# Designing a minibinder for chromophore lyase CpcS/CpeS

The target is chromophore lyase CpcS/CpeS from Cyanophyceae.

Target sequence: MEFHHLSQLLAHHWGTWICQRTRFYLDGTPANHGKAQLEITGLSPDHAPPPLGILLTWHENNRPVGSTTLTFDLDSPQFSQNHRADTSQGGHYTWSKTGVLELTLPLLSGQKVVERLWFASANLRLRTVRVRGANGLESVAFYSDIRRVTPS

Starting binder: MSERDRREEDREELLKLIARSRARALSAAMRSVLEQFREELRENGLLDPEVLELIRNQITEIFGEWFESLKSAHRRERD

Computed backbone of the complex, before any changes:
């Protein structure tokens, strides 16, 4: 599938996803495994023009445990990540017509997080997350997000 | 051979040992991740050799980047 606009690509992320993560640390810390439900929607409209972004809400045991809003600037390769506590972080992004999205987010710690996302199929979203410090790669996480297709 | 040359050879050998150990750990992690994905995909009826190949290629890309980062650090120590 080919994407002609970023908004089209972001809408493809919408859905309820069962996410499994395995994170590895290069300093000897034991690997970390996790599972969560992720809901991705467009930004809630209040009759404003639709902002370019997505709302991500995580659930554990069917209870929401956190949310994040990503907003994207069309005039520059910048995005913002906002949490409920009115804290925002800025980074830059790239995307391709084949649907690869890459987000680079510098942290206040001096680390840099690089997340790459793509679709292996309509119901399988893959992600890699690399955390880089001053001396190179510090951790890597691999995600498989499988779309929940719940019969009604 | 000078004392400076001996220290450089010892440093180079230590850096190689560290890189090999980390490469082995990352390779083991890669195999663990691939097996976990295979099992998960099977349980959900999504098992597909081409999907597994895409996952392997992405992991291999990250592994290669890590290995090149170690090689660059080693070169900087020499220079």
């Amino acid at each position: 599938m080919e994407f002609h606009h970023l908004s089209q690509l972001l809408a493809h992320h919408w859905g309820t996803w069962i996410c499994q993560r395995t994170r590895f640390y290069l300093d000897g810390t034991p690997a970390n495994h996790g599972k969560a439900q992720l809901e991705i929607t467009g930004l809630s409209p209040d009759h404003a023009p639709p902002p370019l972004g997505i709302l991500l809400t995580w659930h554990e045991n069917n209870r929401p445990v956190g949310s994040t809003t990503l907003t994207f600037d069309l005039d520059s390769p910048q995005f913002s990540q906002n949490h409920r506590a009115d804290t925002s972080q800025g980074g830059h992004y790239t995307w391709s017509k084949t649907g690869v999205l890459e987000l680079t987010l510098p942290l206040l710690s001096g680390q840099k997080v690089v997340e790459r996302l793509w679709f292996a199929s309509a119901n399988l979203r893959l992600r890699t997350v690399r955390v880089r410090g001053a001396n190179g790669l510090e951790s890597v996480a691999f995600y498989s997000d499988i779309r929940r297709v719940t019969p009604s | 051979m000078s004392e400076r040359d001996r220290r450089e050879e010892d440093r180079e050998e230590l850096l190689k040992l560290i890189a090999r150990s980390r490469a082995r750990a990352l390779s083991a992690a890669m195999r663990s991740v691939l097996e976990q994905f295979r099992e998960e995909l099977r349980e959900n009826g999504l098992l597909d050799p081409e999907v597994l190949e895409l996952i392997r290629n992405q992991i291999t890309e990250i592994f290669g980047e890590w290995f090149e980062s170690l090689k660059s650090a080693h070169r900087r120590e020499r220079d």

All structures and effects described here are computed predictions, not measurements, and real binding may differ.

1. Is E61W in the binder beneficial, detrimental or neutral? It is predicted to be detrimental. Glu61, on helix 2, forms a salt bridge with the target's Arg116. Tryptophan removes the charge and adds a bulky ring, which may be why the variant cannot be placed reliably on the target. The starting design remains the running best.

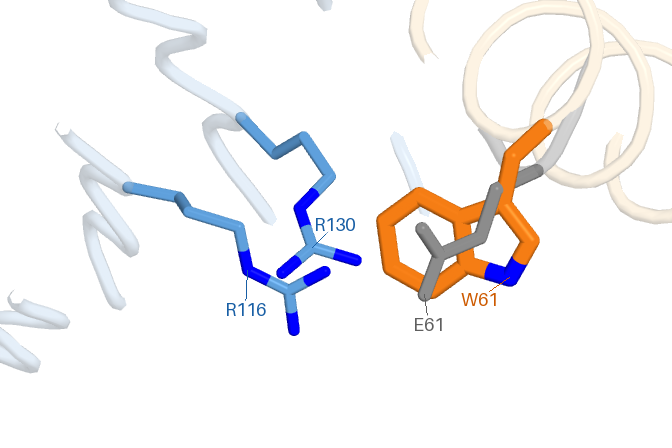
E61W beside the target's Arg116 and Arg130, with the old side chain gray, the new one orange and target residues blue. Here and below, any dashes link polar atoms that lie close in one sampled model; only those that persist from model to model count as bonds in the text.

2. What happens to binding when the binder carries A29P? Predicted binding deteriorates, and the replacement is dropped. Ala29, on helix 1, rests against the target's Phe24, whereas the variant has no dependable binding position. Proline lacks the backbone NH that a helix needs, so it probably distorts this stretch.

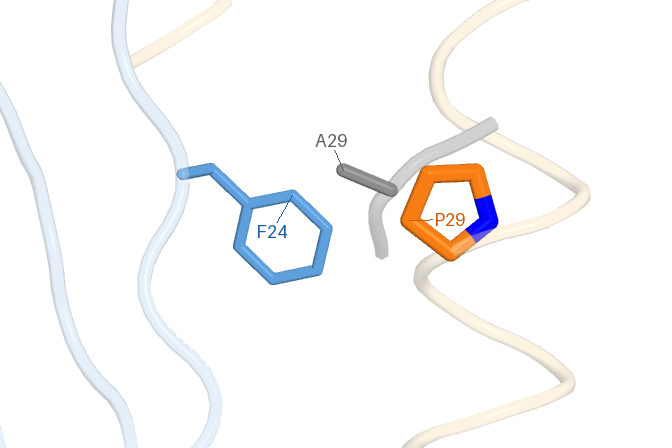
A29P with the target's Phe24.

3. What do L46W, I62W and W66V together do to binding? They are expected to impair it, and none is kept. In the running best, the loop residue Leu46 touches the target's Ile146. On helix 2, Ile62 lies against the target's Thr128, Arg130, Val140 and Phe142, and Trp66 against its Leu26 and Leu137. The variant's placement is uncertain. Crowding at 46 or 62 and lost surface at 66 are all plausible causes.

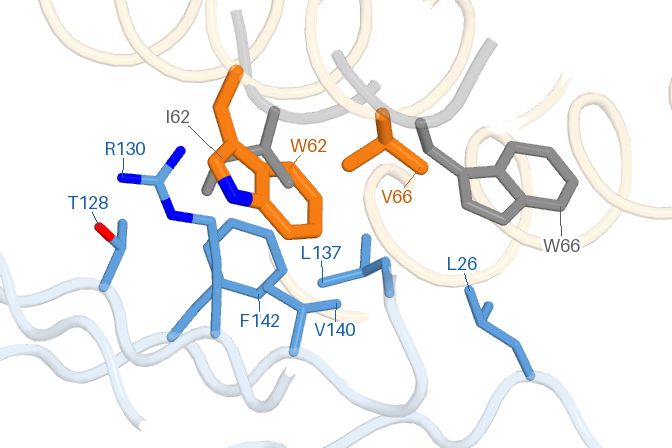
I62W and W66V laid onto the earlier design's pose, with the target's Leu26, Thr128, Arg130, Leu137, Val140 and Phe142.

4. Does combining E40R and E65A tend to improve or spoil binding? In the prediction it seems to do neither, so the running best stands. On helix 1, Arg40 keeps the glutamate's hydrogen bonds to the target's Gln20 and Ser144 and adds bonds to the target backbone at Ile18 and Ser144. On helix 2, Ala65 gives up salt bridges to the target's Arg130 and Arg132 and only grazes its Leu137. A gain and a loss may be cancelling.

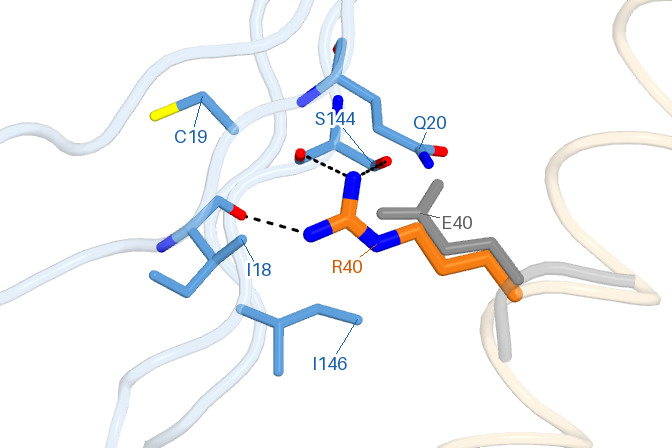
E40R with the target's Ile18, Cys19, Gln20, Ser144 and Ile146.

5. Which label fits Q36E with L46F: beneficial, detrimental or neutral? The prediction is detrimental, and both are discarded. Gln36, on helix 1, hydrogen-bonds to the target's Thr22, and Leu46 touches the target's Ile146. Glutamate cannot donate a hydrogen bond as glutamine can, and phenylalanine demands more room in the loop. With no trustworthy model of the complex, the blame cannot be divided.

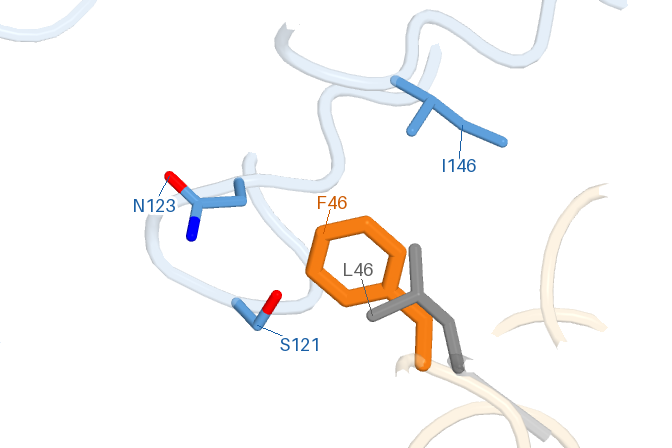
L46F with the target's Ser121, Asn123 and Ile146.

6. How does binding respond to E40R alone? Predicted binding improves greatly, and this variant becomes the running best. Arg40 hydrogen-bonds to the target's Gln20 and Ile18 backbone and lies along its Ser144 and Ile146. The binder's Gln58 also gains a hydrogen bond to the target's Arg116. Arginine's reach and many donor groups seem to suit this site better than glutamate. Variant 4 differs only by E65A, which suggests that losing the Glu65 salt bridges cancels the benefit there.

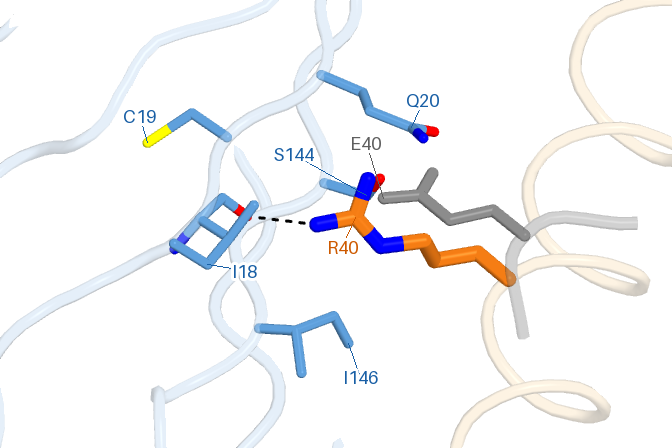
E40R with the target's Ile18, Cys19, Gln20, Ser144 and Ile146.

7. What effect does Q58A have on binding? It impairs modelled binding and is not kept. Alanine at this helix 2 position still touches the target's Trp118 but cannot hydrogen-bond to its Arg116. New contacts from the binder's Leu46 to the target's Ile146, and from its Glu61 to the target's Arg130, apparently do not compensate.

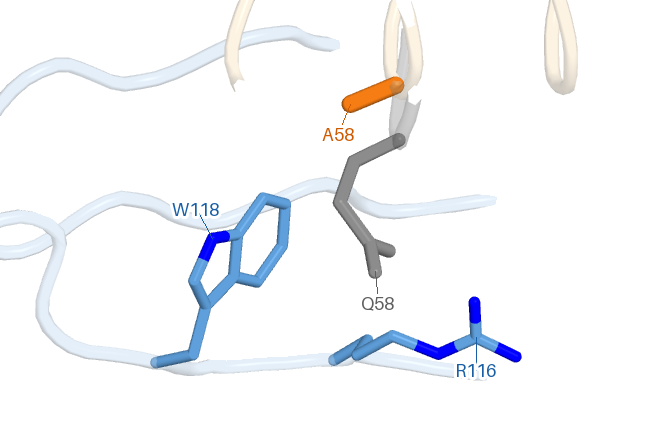
Q58A with the target's Arg116 and Trp118.

8. Is W66V on its own likely to improve or spoil binding? It is predicted to spoil it badly, so tryptophan stays. In the running best, Trp66 spans the target's Phe24, Leu26 and Val140. Valine reaches the latter two but loses Phe24, and although the binder's Leu46 picks up the target's Ile146, this hydrophobic patch seems to need a broad ring.

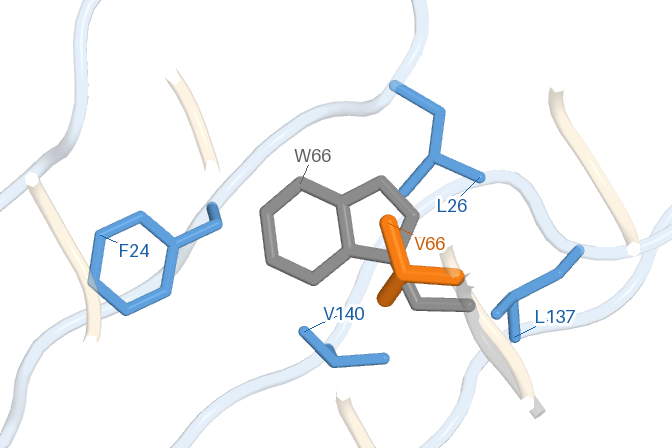
W66V with the target's Phe24, Leu26, Leu137 and Val140.

9. Does S69G count as beneficial, detrimental or neutral? It is computed to be detrimental and is dropped. Ser69, on helix 2, only brushes the target's Leu26 and Leu137, and glycine makes no lasting contact. So small a loss hardly explains the result. Glycine's flexibility may also loosen the helix near the binder's Trp66.

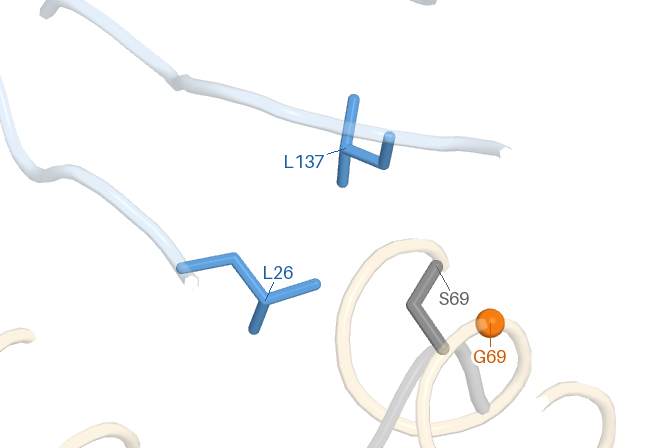
S69G with the target's Leu26 and Leu137.

10. What becomes of binding with both L41V and W66V? Predicted binding deteriorates sharply, and neither is kept. Leu41, on helix 1, normally meets the target's Leu124, while Trp66 covers the target's Phe24, Leu26 and Val140. With both shortened, no reliable arrangement emerges. W66V is very costly by itself, so this variant says little about L41V.

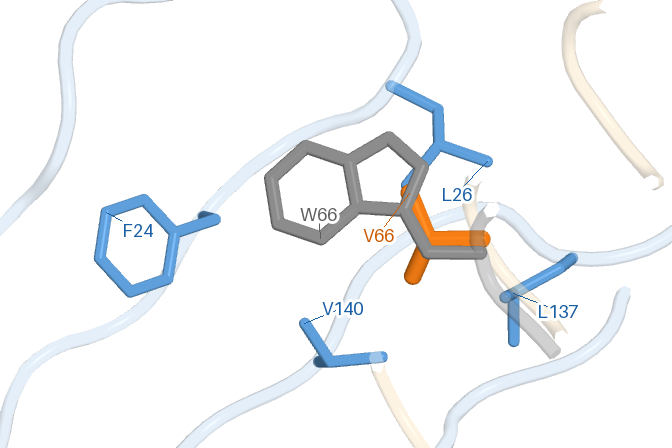
W66V with the target's Phe24, Leu26, Leu137 and Val140.

11. How do N44Y and L54Q together affect binding? They are expected to impair it, leaving the running best unchanged. On helix 1, Tyr44 touches the target's Ile146 just as asparagine does. On helix 2, Leu54 has no persistent target contact, while Gln54 hydrogen-bonds to the target's Trp118. The contacts do not explain the decline, but they show that an extra hydrogen bond need not mean a better design.

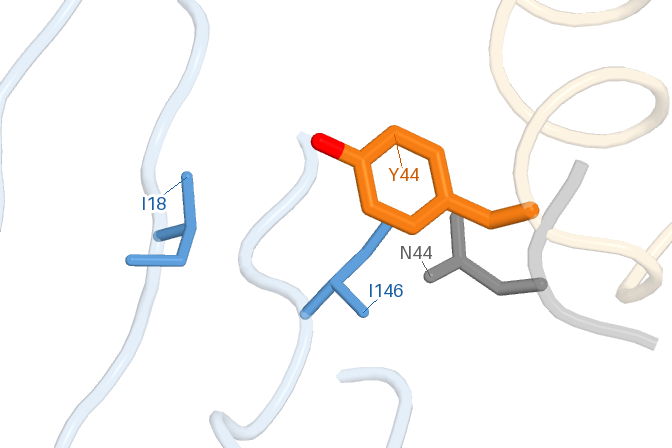
N44Y with the target's Ile18 and Ile146.

12. Do F37V, S69T and R76K together tend to improve or spoil binding? They spoil predicted binding severely, and all are discarded. Phe37, on helix 1, lies across the target's Leu126, Phe142, Tyr143 and Ser144, and valine loses that whole patch. On helix 2, Thr69 sits more firmly against the target's Leu26, Gly136 and Leu137 and bonds to the Leu137 backbone. Lys76 hydrogen-bonds to the target's Asn135, which arginine only leans against. The missing ring is the likeliest cause, though it is not tested alone.

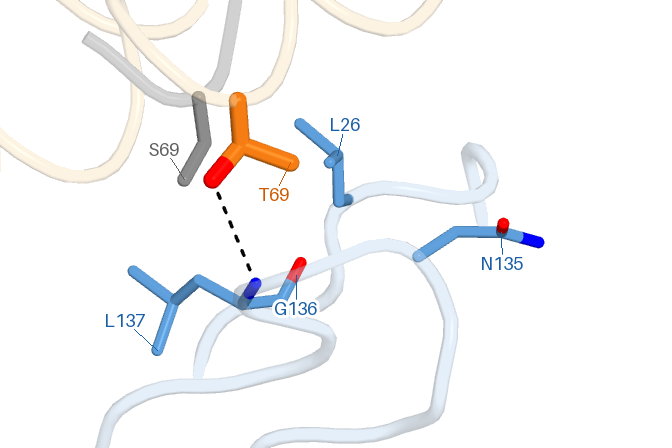
S69T with the target's Leu26, Asn135, Gly136 and Leu137.

13. Is the pair I62V and E68A beneficial, detrimental or neutral? It is predicted to be beneficial and gives the new running best. Val62 keeps isoleucine's contacts with the target's Thr128, Arg130, Val140 and Phe142. Position 68, also on helix 2, makes no stable contact before or after. The contacts leave the gain unexplained, though valine might fit more easily or alanine might steady the helix.

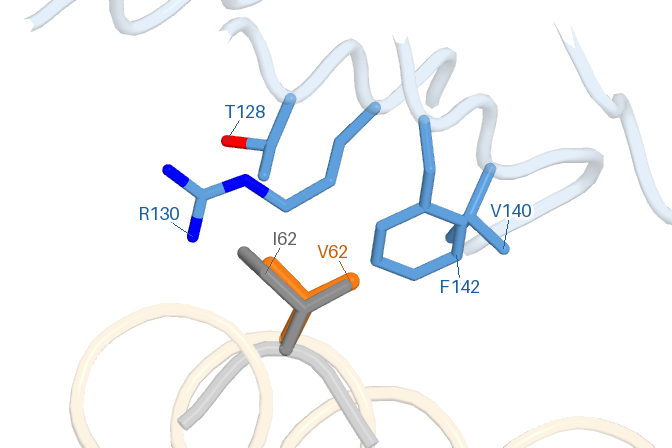
I62V with the target's Thr128, Arg130, Val140 and Phe142.

14. What happens to binding when the binder carries I59L? Modelled binding improves, and the replacement joins the running best. Both isomers touch the target's Phe142 from helix 2, but neighboring contacts shift. The binder's Leu54 now meets the target's Trp118, and its Ser69 bonds to the target's Leu137 backbone. On helix 1, Arg40, Leu41 and Asn44 lose their respective contacts with the target's Ile18 backbone, Leu124 and Ile146. Leucine's different branching may seat helix 2 better.

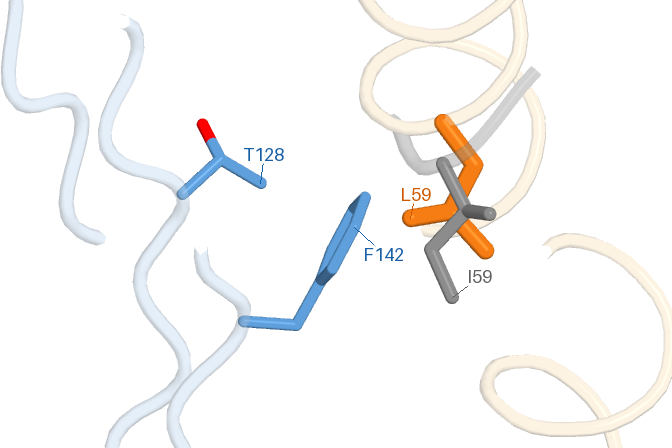
I59L with the target's Thr128 and Phe142.

15. What does L54Q alone do to binding? It greatly impairs predicted binding and is dropped. Leu54 now rests on the target's Trp118, whereas glutamine only skims that ring and the target's Ala120. The binder regains the contacts lost in variant 14, but its Phe37, Arg40 and Leu46 lose, respectively, the target's Leu126, the Gln20 hydrogen bond and Ser121. A polar amide seems to suit this spot poorly, which may also contribute to the result of variant 11.

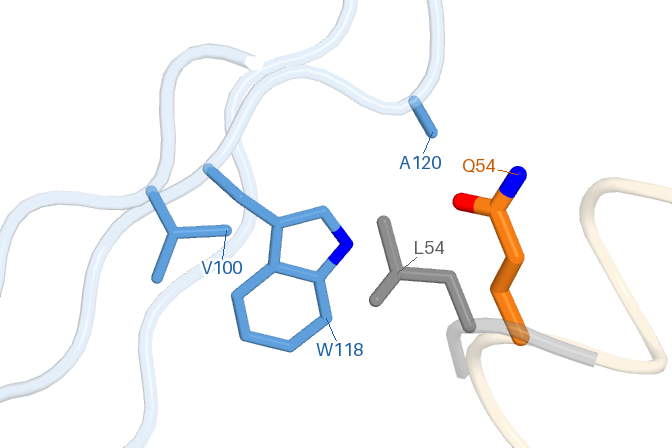
L54Q with the target's Val100, Trp118 and Ala120.

16. Are M1V, L46G and E61D together likely to improve or spoil binding? They are predicted to improve it, and all are carried forward. Position 1 makes no sustained target contact either way. Gly46 gives up leucine's contacts with the target's Ala120, Ser121 and Leu124, while the binder's Asn44 gains a backbone hydrogen bond to that Ser121 and touches Leu124. Asp61 forms salt bridges with the target's Arg116 and Arg130, where glutamate engages only Arg116. The added bridge or a more pliable loop could help, but neither is isolated.

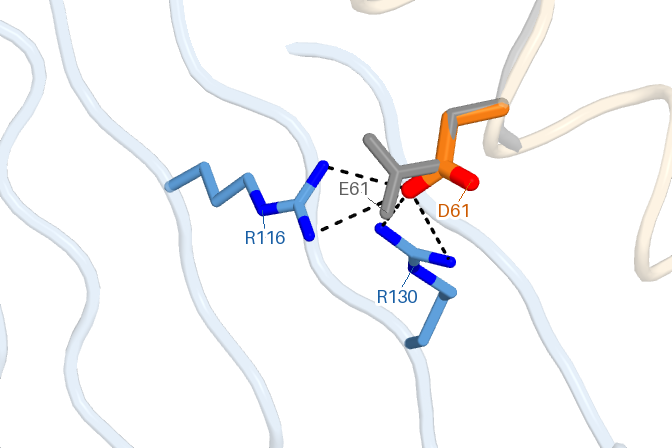
E61D with the target's Arg116 and Arg130.

Variant 16 is the best design overall, with a confidently modelled interface and far better predicted binding than the start. It carries M1V, E40R, L46G, I59L, E61D, I62V and E68A.

Final binder: VSERDRREEDREELLKLIARSRARALSAAMRSVLEQFRERLRENGGLDPEVLELIRNQLTDVFGEWFASLKSAHRRERD

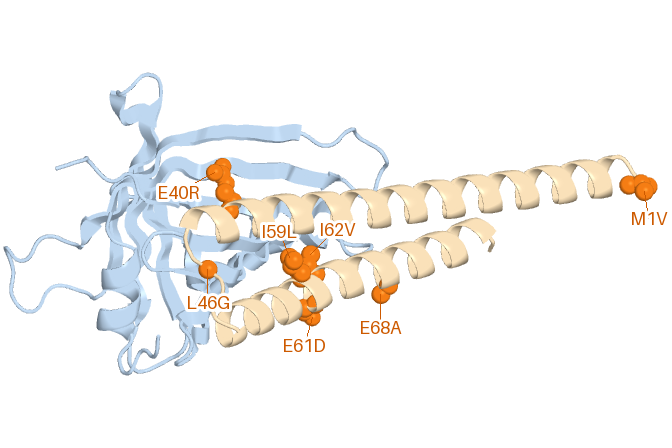
The final complex, with the target pale blue, the binder pale orange and side chains that differ from the start as orange spheres.

The predictions favor a binder that lays a hydrophobic surface across the target's strands. Its large aromatics are Trp66, over the target's Phe24, Leu26 and Val140, and probably Phe37, over the target's Leu126, Phe142 and Tyr143. Aliphatic side chains complete the surface, with the binder's Leu54 against the target's Trp118, and its Leu59 and Val62 against the target's Phe142.

Around this core, the predictions favor arginine at binder position 40, hydrogen-bonding to the target's Gln20 and Ser144, and glutamine at 58, bonding to the target's Arg116. Acidic side chains at 61 and 65 complement the target's Arg116, Arg130 and Arg132.

They argue against shrinking the aromatics, removing those acids, shortening Gln58, making position 54 polar, or putting proline at 29 or glycine at 69 within the helices. Bulky rings at 44, 46 and 62 also look unpromising, although each is tried only alongside other replacements.